# Mutations in a minibinder against a response regulator

The target was a response regulator from the Rhizobium/Agrobacterium group.

Target sequence: MRLLIVEDEVDVALTIEDVALGLGFEVVGIATNMQEALEIAPETEIALVDLRLADGITGPAIARALVAGWNIGVVFVTGSPELNEEVDGLLTIEKPATPDVVKAALQAAAKWRRSHAHA

Starting binder: SEEEEVKRVFREVEKAAKKIERAKSIEELKRMYERFLDALEELERVVKEPELAKKISRYIDLRRKQFPKVVPRRRMELLEELKRENQ

Computed backbone of the complex, before any changes:
Amino acid sequence: MRLLIVEDEVDVALTIEDVALGLGFEVVGIATNMQEALEIAPETEIALVDLRLADGITGPAIARALVAGWNIGVVFVTGSPELNEEVDGLLTIEKPATPDVVKAALQAAAKWRRSHAHA
Amino acid sequence: SEEEEVKRVFREVEKAAKKIERAKSIEELKRMYERFLDALEELERVVKEPELAKKISRYIDLRRKQFPKVVPRRRMELLEELKRENQ
Repeated sequence: MRLLIVEDEVDVALTIEDVALGLGFEVVGIATNMQEALEIAPETEIALVDLRLADGITGPAIARALVAGWNIGVVFVTGSPELNEEVDGLLTIEKPATPDVVKAALQAAAKWRRSHAHA
Repeated sequence: SEEEEVKRVFREVEKAAKKIERAKSIEELKRMYERFLDALEELERVVKEPELAKKISRYIDLRRKQFPKVVPRRRMELLEELKRENQ
């Protein structure tokens, strides 16, 4: 399944990529903002989106666009525990995410994608 | 700092990669691919922290496997566009 990572912190982005590749996901790109994410979205099936990026708390807007435009299964990541509530009904995981937490999040995003792509 | 330098070069790699995919001429495609390869080498040089260096090495390996497929594909697209412009 094809994964987009939306994250502007290199260490975090590459940590997520390493876990995803080890689980058999294909990483189609790493985006740092809305414009980059939308450029990659047509190739994307699921996404891990940081709630806070260099241009502010823009993750929710990015997720909304990805879901609306391409039925992409989205899960959020956050470095701020107070932001780890569900955002727009989407699962949020805390950084630094362990392999097991990332795996569970990717599986949840994949399940959402399959359910909405077929319904 | 190391963190700032790695972030700058990493973004240069990703920017060059996208410009390769969207190149509008064969000359631009060649120039961007050369910049992409140079940026990958710089990224490897600037990272010092051992755990990040492992992640960077894997990233570089992935990009080196990916782009031998991307560049010829974009070149072919540009040649087809040139044919249409000449008709």

All structures and binding outcomes here were computed, and none was measured in an experiment.

## p.Lys55Arg

The mutation p.Lys55Arg was predicted to be damaging relative to the starting binder. Lys55, in binder helix 3, had formed a salt bridge with target Asp11, lain against Leu14 and hydrogen-bonded to Thr15. The mutant could not be placed reliably on the target. Arginine preserved the charge, so its broader guanidinium group may have fitted these partners less well.

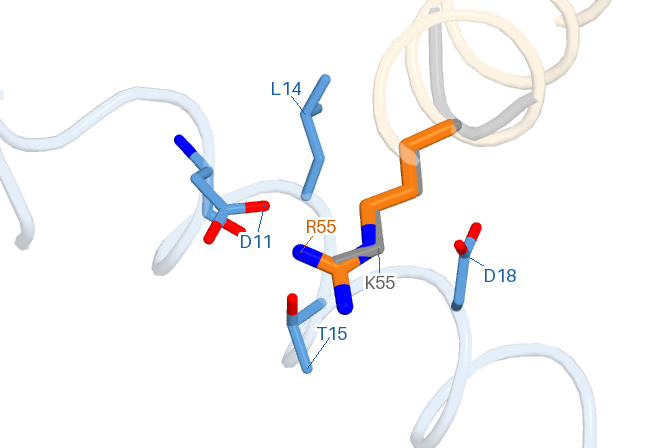
Binder p.Lys55Arg overlaid on the earlier pose, with the old side chain gray, the new one orange, and target Asp11, Leu14, Thr15 and Asp18 blue. Throughout, dashed lines are the polar contacts of just the one model drawn; the discussion ignores those that don't recur across predictions.

## p.Lys55His

Histidine at the same position was also predicted to be damaging, and the binding geometry became uncertain. Shorter than lysine and mostly neutral, it probably could not replace the salt bridge to target Asp11. Lys55 was retained.

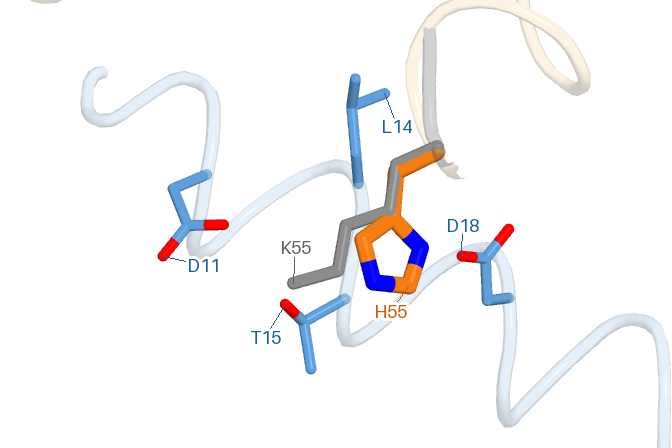
Binder p.Lys55His on the earlier pose, with target Asp11, Leu14, Thr15 and Asp18.

## p.Val6Ile/p.Lys7Arg/p.Arg22Glu

Together, these helix 1 mutations were predicted to be damaging. Binder Val6 had rested on target Val10, Lys7 had paired with target Asp8, and Arg22 had grazed target Glu39. No dependable complex emerged. Placing a glutamate near Glu39 may have caused repulsion, but the two conservative changes could also have contributed.

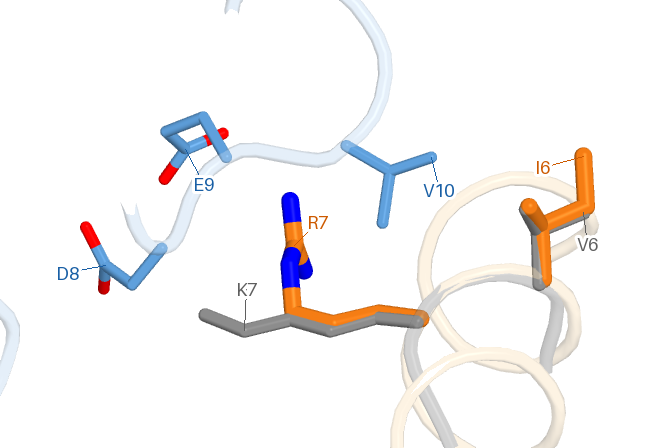
Binder p.Val6Ile/p.Lys7Arg on the earlier pose, beside target Asp8, Glu9 and Val10.

## p.Lys7Glu/p.Arg11Glu/p.Leu62His

This mutant was predicted to be damaging. Binder Lys7 and Arg11 had formed salt bridges with target Asp8 and Glu36, respectively, and Arg11 had also hydrogen-bonded to target Thr32. Binder Leu62 had only brushed target Leu21. The mutant's placement was unresolved, but reversing both charges plausibly turned attraction into repulsion.

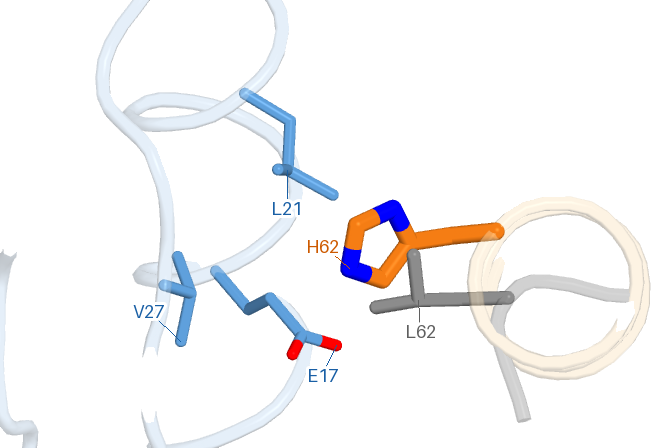
Binder p.Leu62His with target Glu17, Leu21 and Val27.

## p.Tyr59Arg/p.Val71Phe/p.Leu82Glu

A damaging effect was predicted for these helix 3 mutations, so the starting binder remained the best design so far. Only Tyr59 had made steady contact, against target Leu14, and arginine may have covered that hydrophobic side chain poorly. Without a trustworthy model, this could not be separated from effects of the other mutations on the binder's fold.

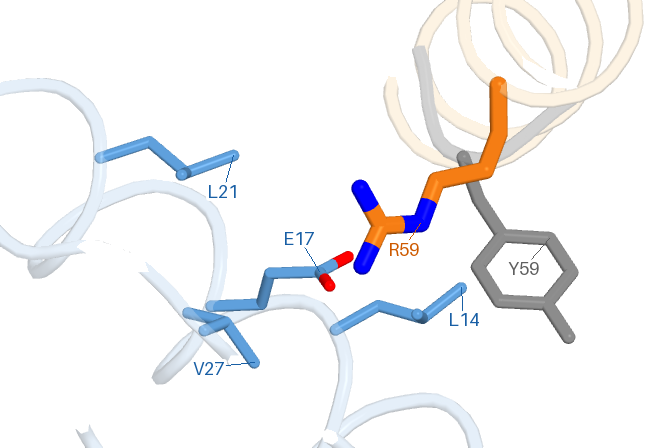
Binder p.Tyr59Arg on the earlier pose, near target Leu14, Glu17, Leu21 and Val27.

## p.Lys18Arg

This helix 1 mutation was predicted to be strongly advantageous and was carried forward. Binder Lys18 had leaned on target Ile40. Arginine kept that contact and added a salt bridge to target Glu39. Its greater reach probably let the charged tip meet the carboxylate while the aliphatic stem stayed against the isoleucine.

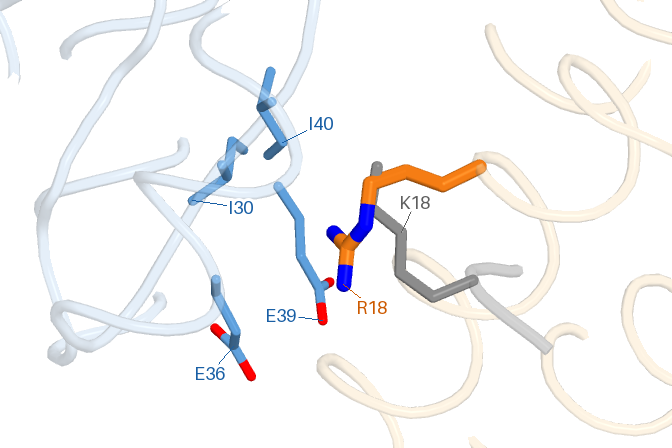
Binder p.Lys18Arg among target Ile30, Glu36, Glu39 and Ile40.

## p.Arg58Lys

Added to the Arg18 design, p.Arg58Lys was predicted to be tolerated, with essentially no change. Both side chains formed a salt bridge from binder helix 3 to target Asp18, suggesting that charge mattered more than shape here. The mutant was not adopted.

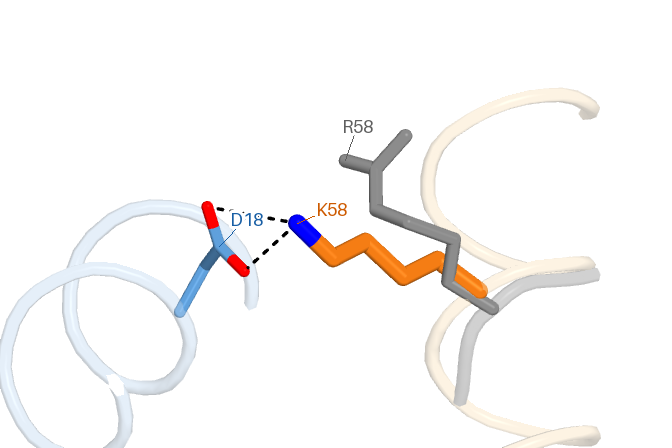
Binder p.Arg58Lys opposite target Asp18.

## p.Val6Met/p.Leu52Lys/p.Arg58His

This combination was predicted to be severely damaging. Binder Val6 and Leu52 had sat against target Val10 and Asp11, respectively, while Arg58 had paired with target Asp18. The mutant had no well-defined binding mode. Histidine probably weakened that charge pair, although altered packing at the other positions could have mattered as much.

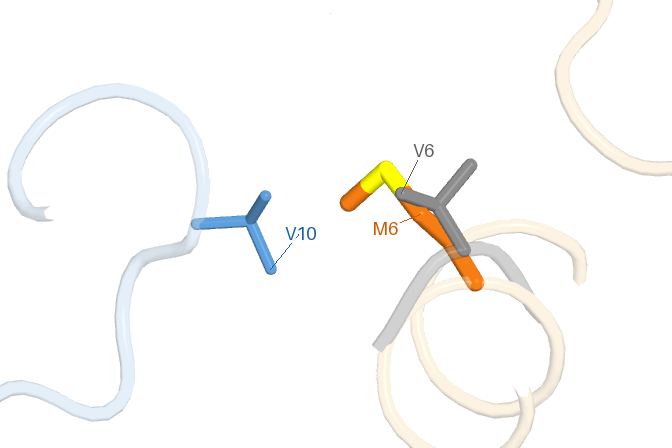
Binder p.Val6Met beside target Val10.

## p.Phe10Val

On its own, p.Phe10Val was predicted to be highly damaging. From binder helix 1, Phe10 had covered a hydrophobic patch formed by target Val10, Leu14 and Ile30. The mutant could not be positioned with confidence. Valine was probably too small to span the patch, and its branched side chain is also less suited to a helix.

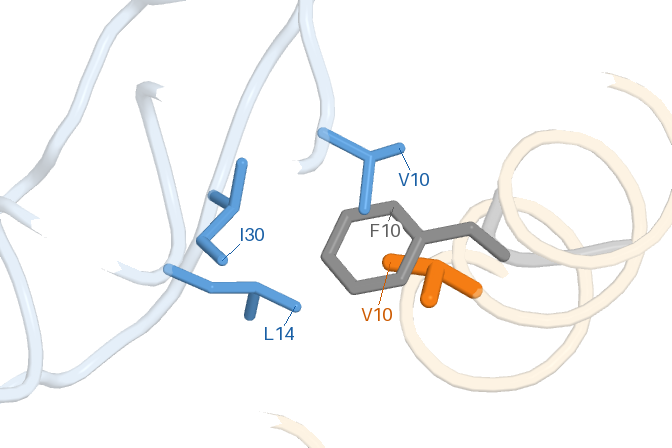
Binder p.Phe10Val with target Val10, Leu14 and Ile30.

## p.Glu21Arg/p.Arg58Lys/p.Tyr59Phe

Predicted to be strongly advantageous, this mutant became the best design so far, and all three mutations joined Arg18. Binder Glu21, in helix 1, had lacked a steady partner. Arg21 formed a salt bridge with target Glu26, hydrogen-bonded to the backbone of Val28, and lay against Val28 and Ile40. Binder Lys58 kept the bridge to target Asp18, and Phe59 still covered target Leu14.

Elsewhere, binder Lys7 switched from target Asp8 to Glu9, binder Glu14 settled against target Ile30, and binder Glu3 came near the like-charged target Glu9. Binder Arg22 lost a hydrogen bond to the backbone of target Glu39. The Arg21 contacts offered a plausible explanation for the gain, but no mutant isolated them.

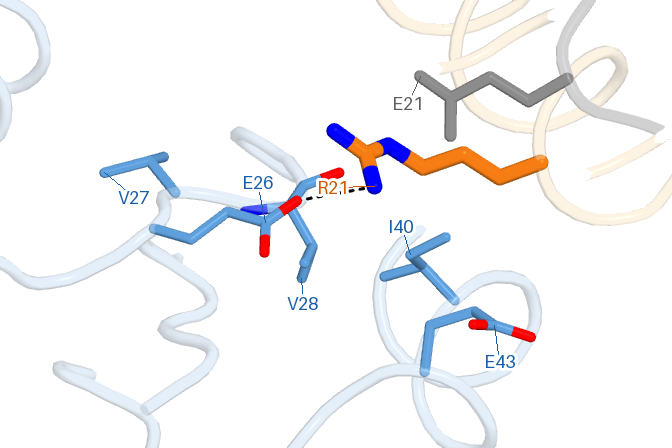
Binder p.Glu21Arg with target Glu26, Val27, Val28, Ile40 and Glu43.

## p.Leu62Tyr

Tyrosine at this helix 3 position was predicted to be tolerated but neutral, and was not kept. It packed against target Leu21, which leucine had scarcely reached. Binder Glu3 no longer sat near target Glu9, but Lys7 lost its bridge to that residue and Arg11 lost its packing against target Thr32. Gains and losses may have cancelled.

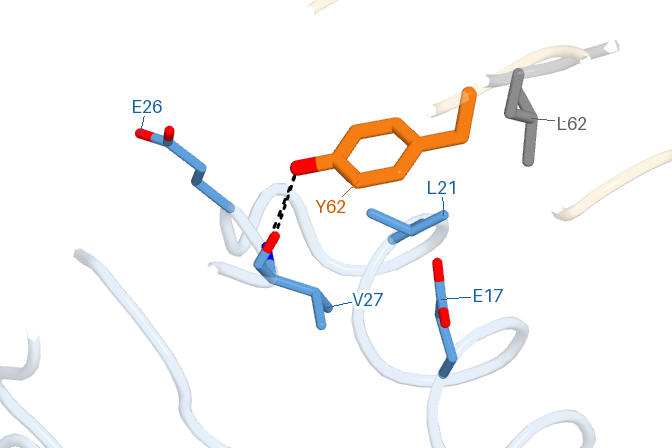
Binder p.Leu62Tyr near target Glu17, Leu21, Glu26 and Val27.

## p.Glu3Lys

This charge reversal in helix 1 was predicted to be tolerated, making no appreciable difference. It removed a negative charge near target Glu9, but lysine found no lasting partner. The original repulsion may have been weak, and binder Glu3 stayed.

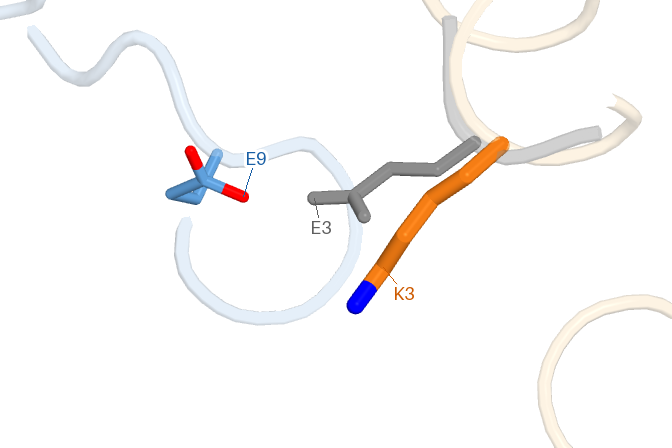
Binder p.Glu3Lys beside target Glu9.

## p.Arg18Gln/p.Leu52Phe/p.Arg63Met

A very damaging outcome was predicted for this mutant. Binder Arg18 had bridged to target Glu39 while lying against Glu36 and Ile40. In helix 3, Arg63 had paired with target Glu17 and Leu52 had touched target Asp11. The new contacts were uncertain, but neutral replacements could sustain neither salt bridge, a likely part of the cost.

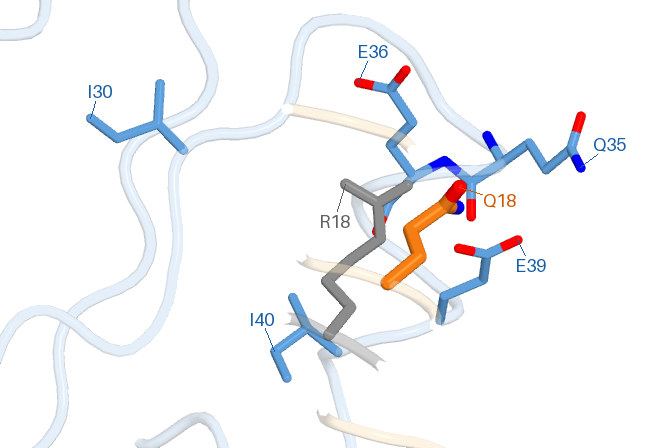
Binder p.Arg18Gln on the earlier pose, with target Glu36, Glu39 and Ile40.

## p.Glu14Ser/p.Arg18Asn/p.Arg63Tyr

These mutations were likewise predicted to be severely damaging. Binder Glu14, in helix 1, had packed against target Ile30 and hydrogen-bonded to its backbone. Serine may have been too short to do so, while the other changes removed the positive partners of target Glu39 and Glu17. No reliable structure was available to distinguish these explanations.

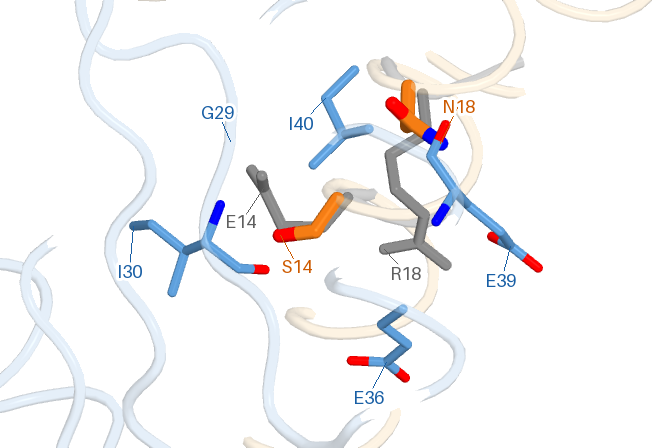
Binder p.Glu14Ser/p.Arg18Asn on the earlier pose, with target Gly29, Ile30, Glu36, Glu39 and Ile40.

## p.Glu14Lys/p.Arg18Tyr/p.Lys55Val

The prediction for this set was strongly damaging. It altered the binder's partners for target Ile30, Glu39 and Asp11 at once, and left the orientation in doubt. Tyrosine could not supply Arg18's charge, and valine could reproduce neither polar contact of Lys55, so both helices probably lost anchorage.

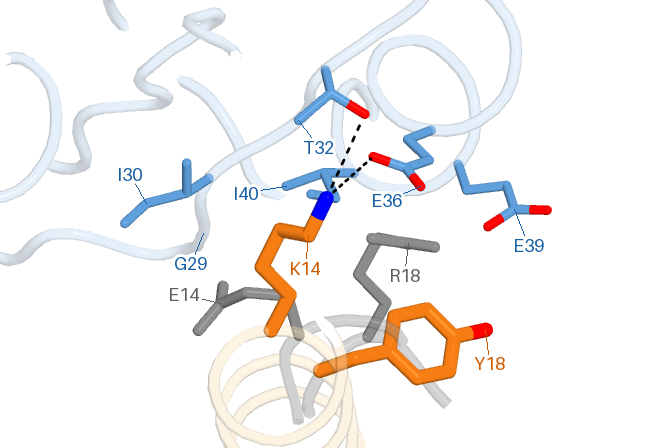
Binder p.Glu14Lys/p.Arg18Tyr near target Ile30, Thr32, Glu36, Glu39 and Ile40.

## p.Arg11His/p.Glu49Asp/p.Arg73Lys

This mutant was predicted to be highly damaging. Binder His11 still touched target Thr32, and loop position 49 made no steady contact before or after. Lys73, in helix 3, lost the bridge that arginine had made to target Glu26. Binder Arg21 also lost its bridge to Glu26 and its contact with target Ile40. New bridges from binder Lys7 and Arg18 to target Asp8 and Glu36, respectively, apparently did not compensate.

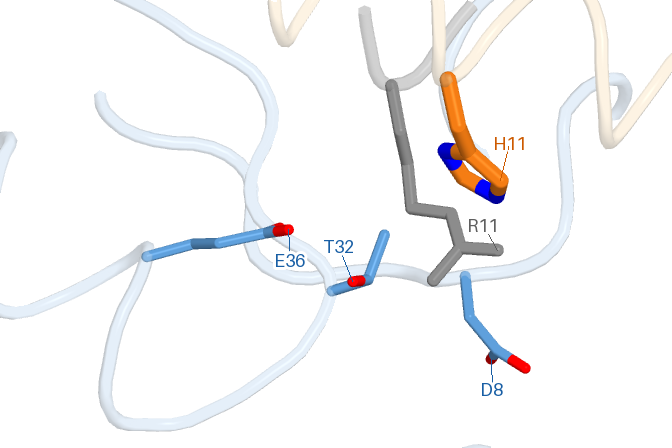
Binder p.Arg11His with target Asp8, Thr32 and Glu36.

## p.Arg22His/p.Lys55Arg/p.Arg63Lys

Together, these changes were predicted to be very damaging. Binder Arg22 had rested on target Pro42 and Glu43 and formed a salt bridge with the latter, whereas histidine made only a hydrogen bond to Glu43. Binder Arg55 kept lysine's packing and its bond to target Thr15, but exchanged the Asp11 salt bridge for a backbone hydrogen bond. Binder Lys63 still paired with target Glu17, while Arg21 and Leu52 lost their packing against target Ile40 and Asp11. The lost bridges probably contributed, consistent with the earlier result for p.Lys55Arg alone.

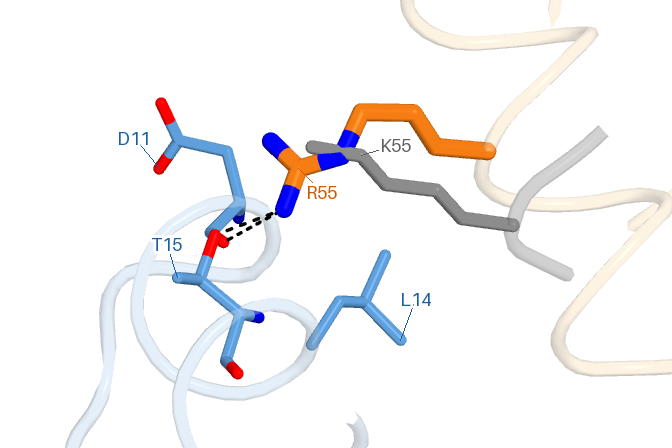
Binder p.Lys55Arg with target Asp11, Leu14 and Thr15.

## The design carrying p.Lys18Arg/p.Glu21Arg/p.Arg58Lys/p.Tyr59Phe

The best design overall carried these four mutations. Its interface was modelled with confidence, and its predicted binding was far better than that of the starting binder.

Final sequence: SEEEEVKRVFREVEKAARKIRRAKSIEELKRMYERFLDALEELERVVKEPELAKKISKFIDLRRKQFPKVVPRRRMELLEELKRENQ

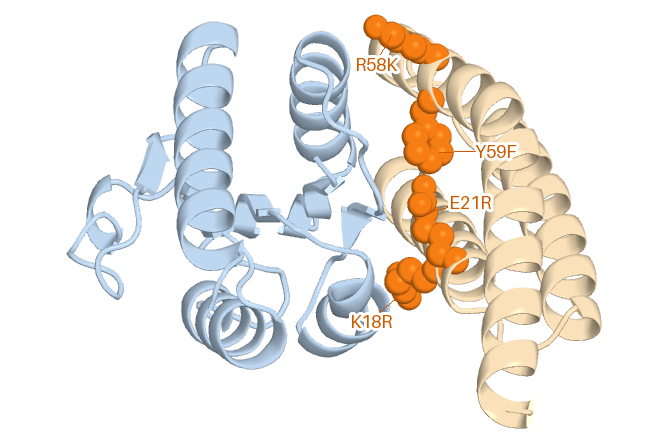
The whole final complex, with the target pale blue, the binder pale orange, and side chains that differ from the start as orange spheres.

## What the predictions favored

The predictions favored a hydrophobic centre surrounded by positive side chains facing the target's acidic residues. Binder position 10 called for a large hydrophobic group, here phenylalanine, over target Val10, Leu14 and Ile30. An aromatic ring at binder position 59 supported it, with or without a hydroxyl.

Around that centre, the choice of positive residue mattered. Single mutations favored arginine at binder position 18, facing target Glu39, but lysine at 55, facing target Asp11. Either served at 58, opposite target Asp18. Evidence from combined mutations also supported, less directly, binder Glu14 and arginines at 21, 22, 63 and 73.

The changes to avoid were shrinking binder Phe10, replacing Lys55, and combinations that neutralized or reversed the charges in salt bridges. Extra bulk at binder position 62 and a positive charge at position 3 brought no predicted benefit.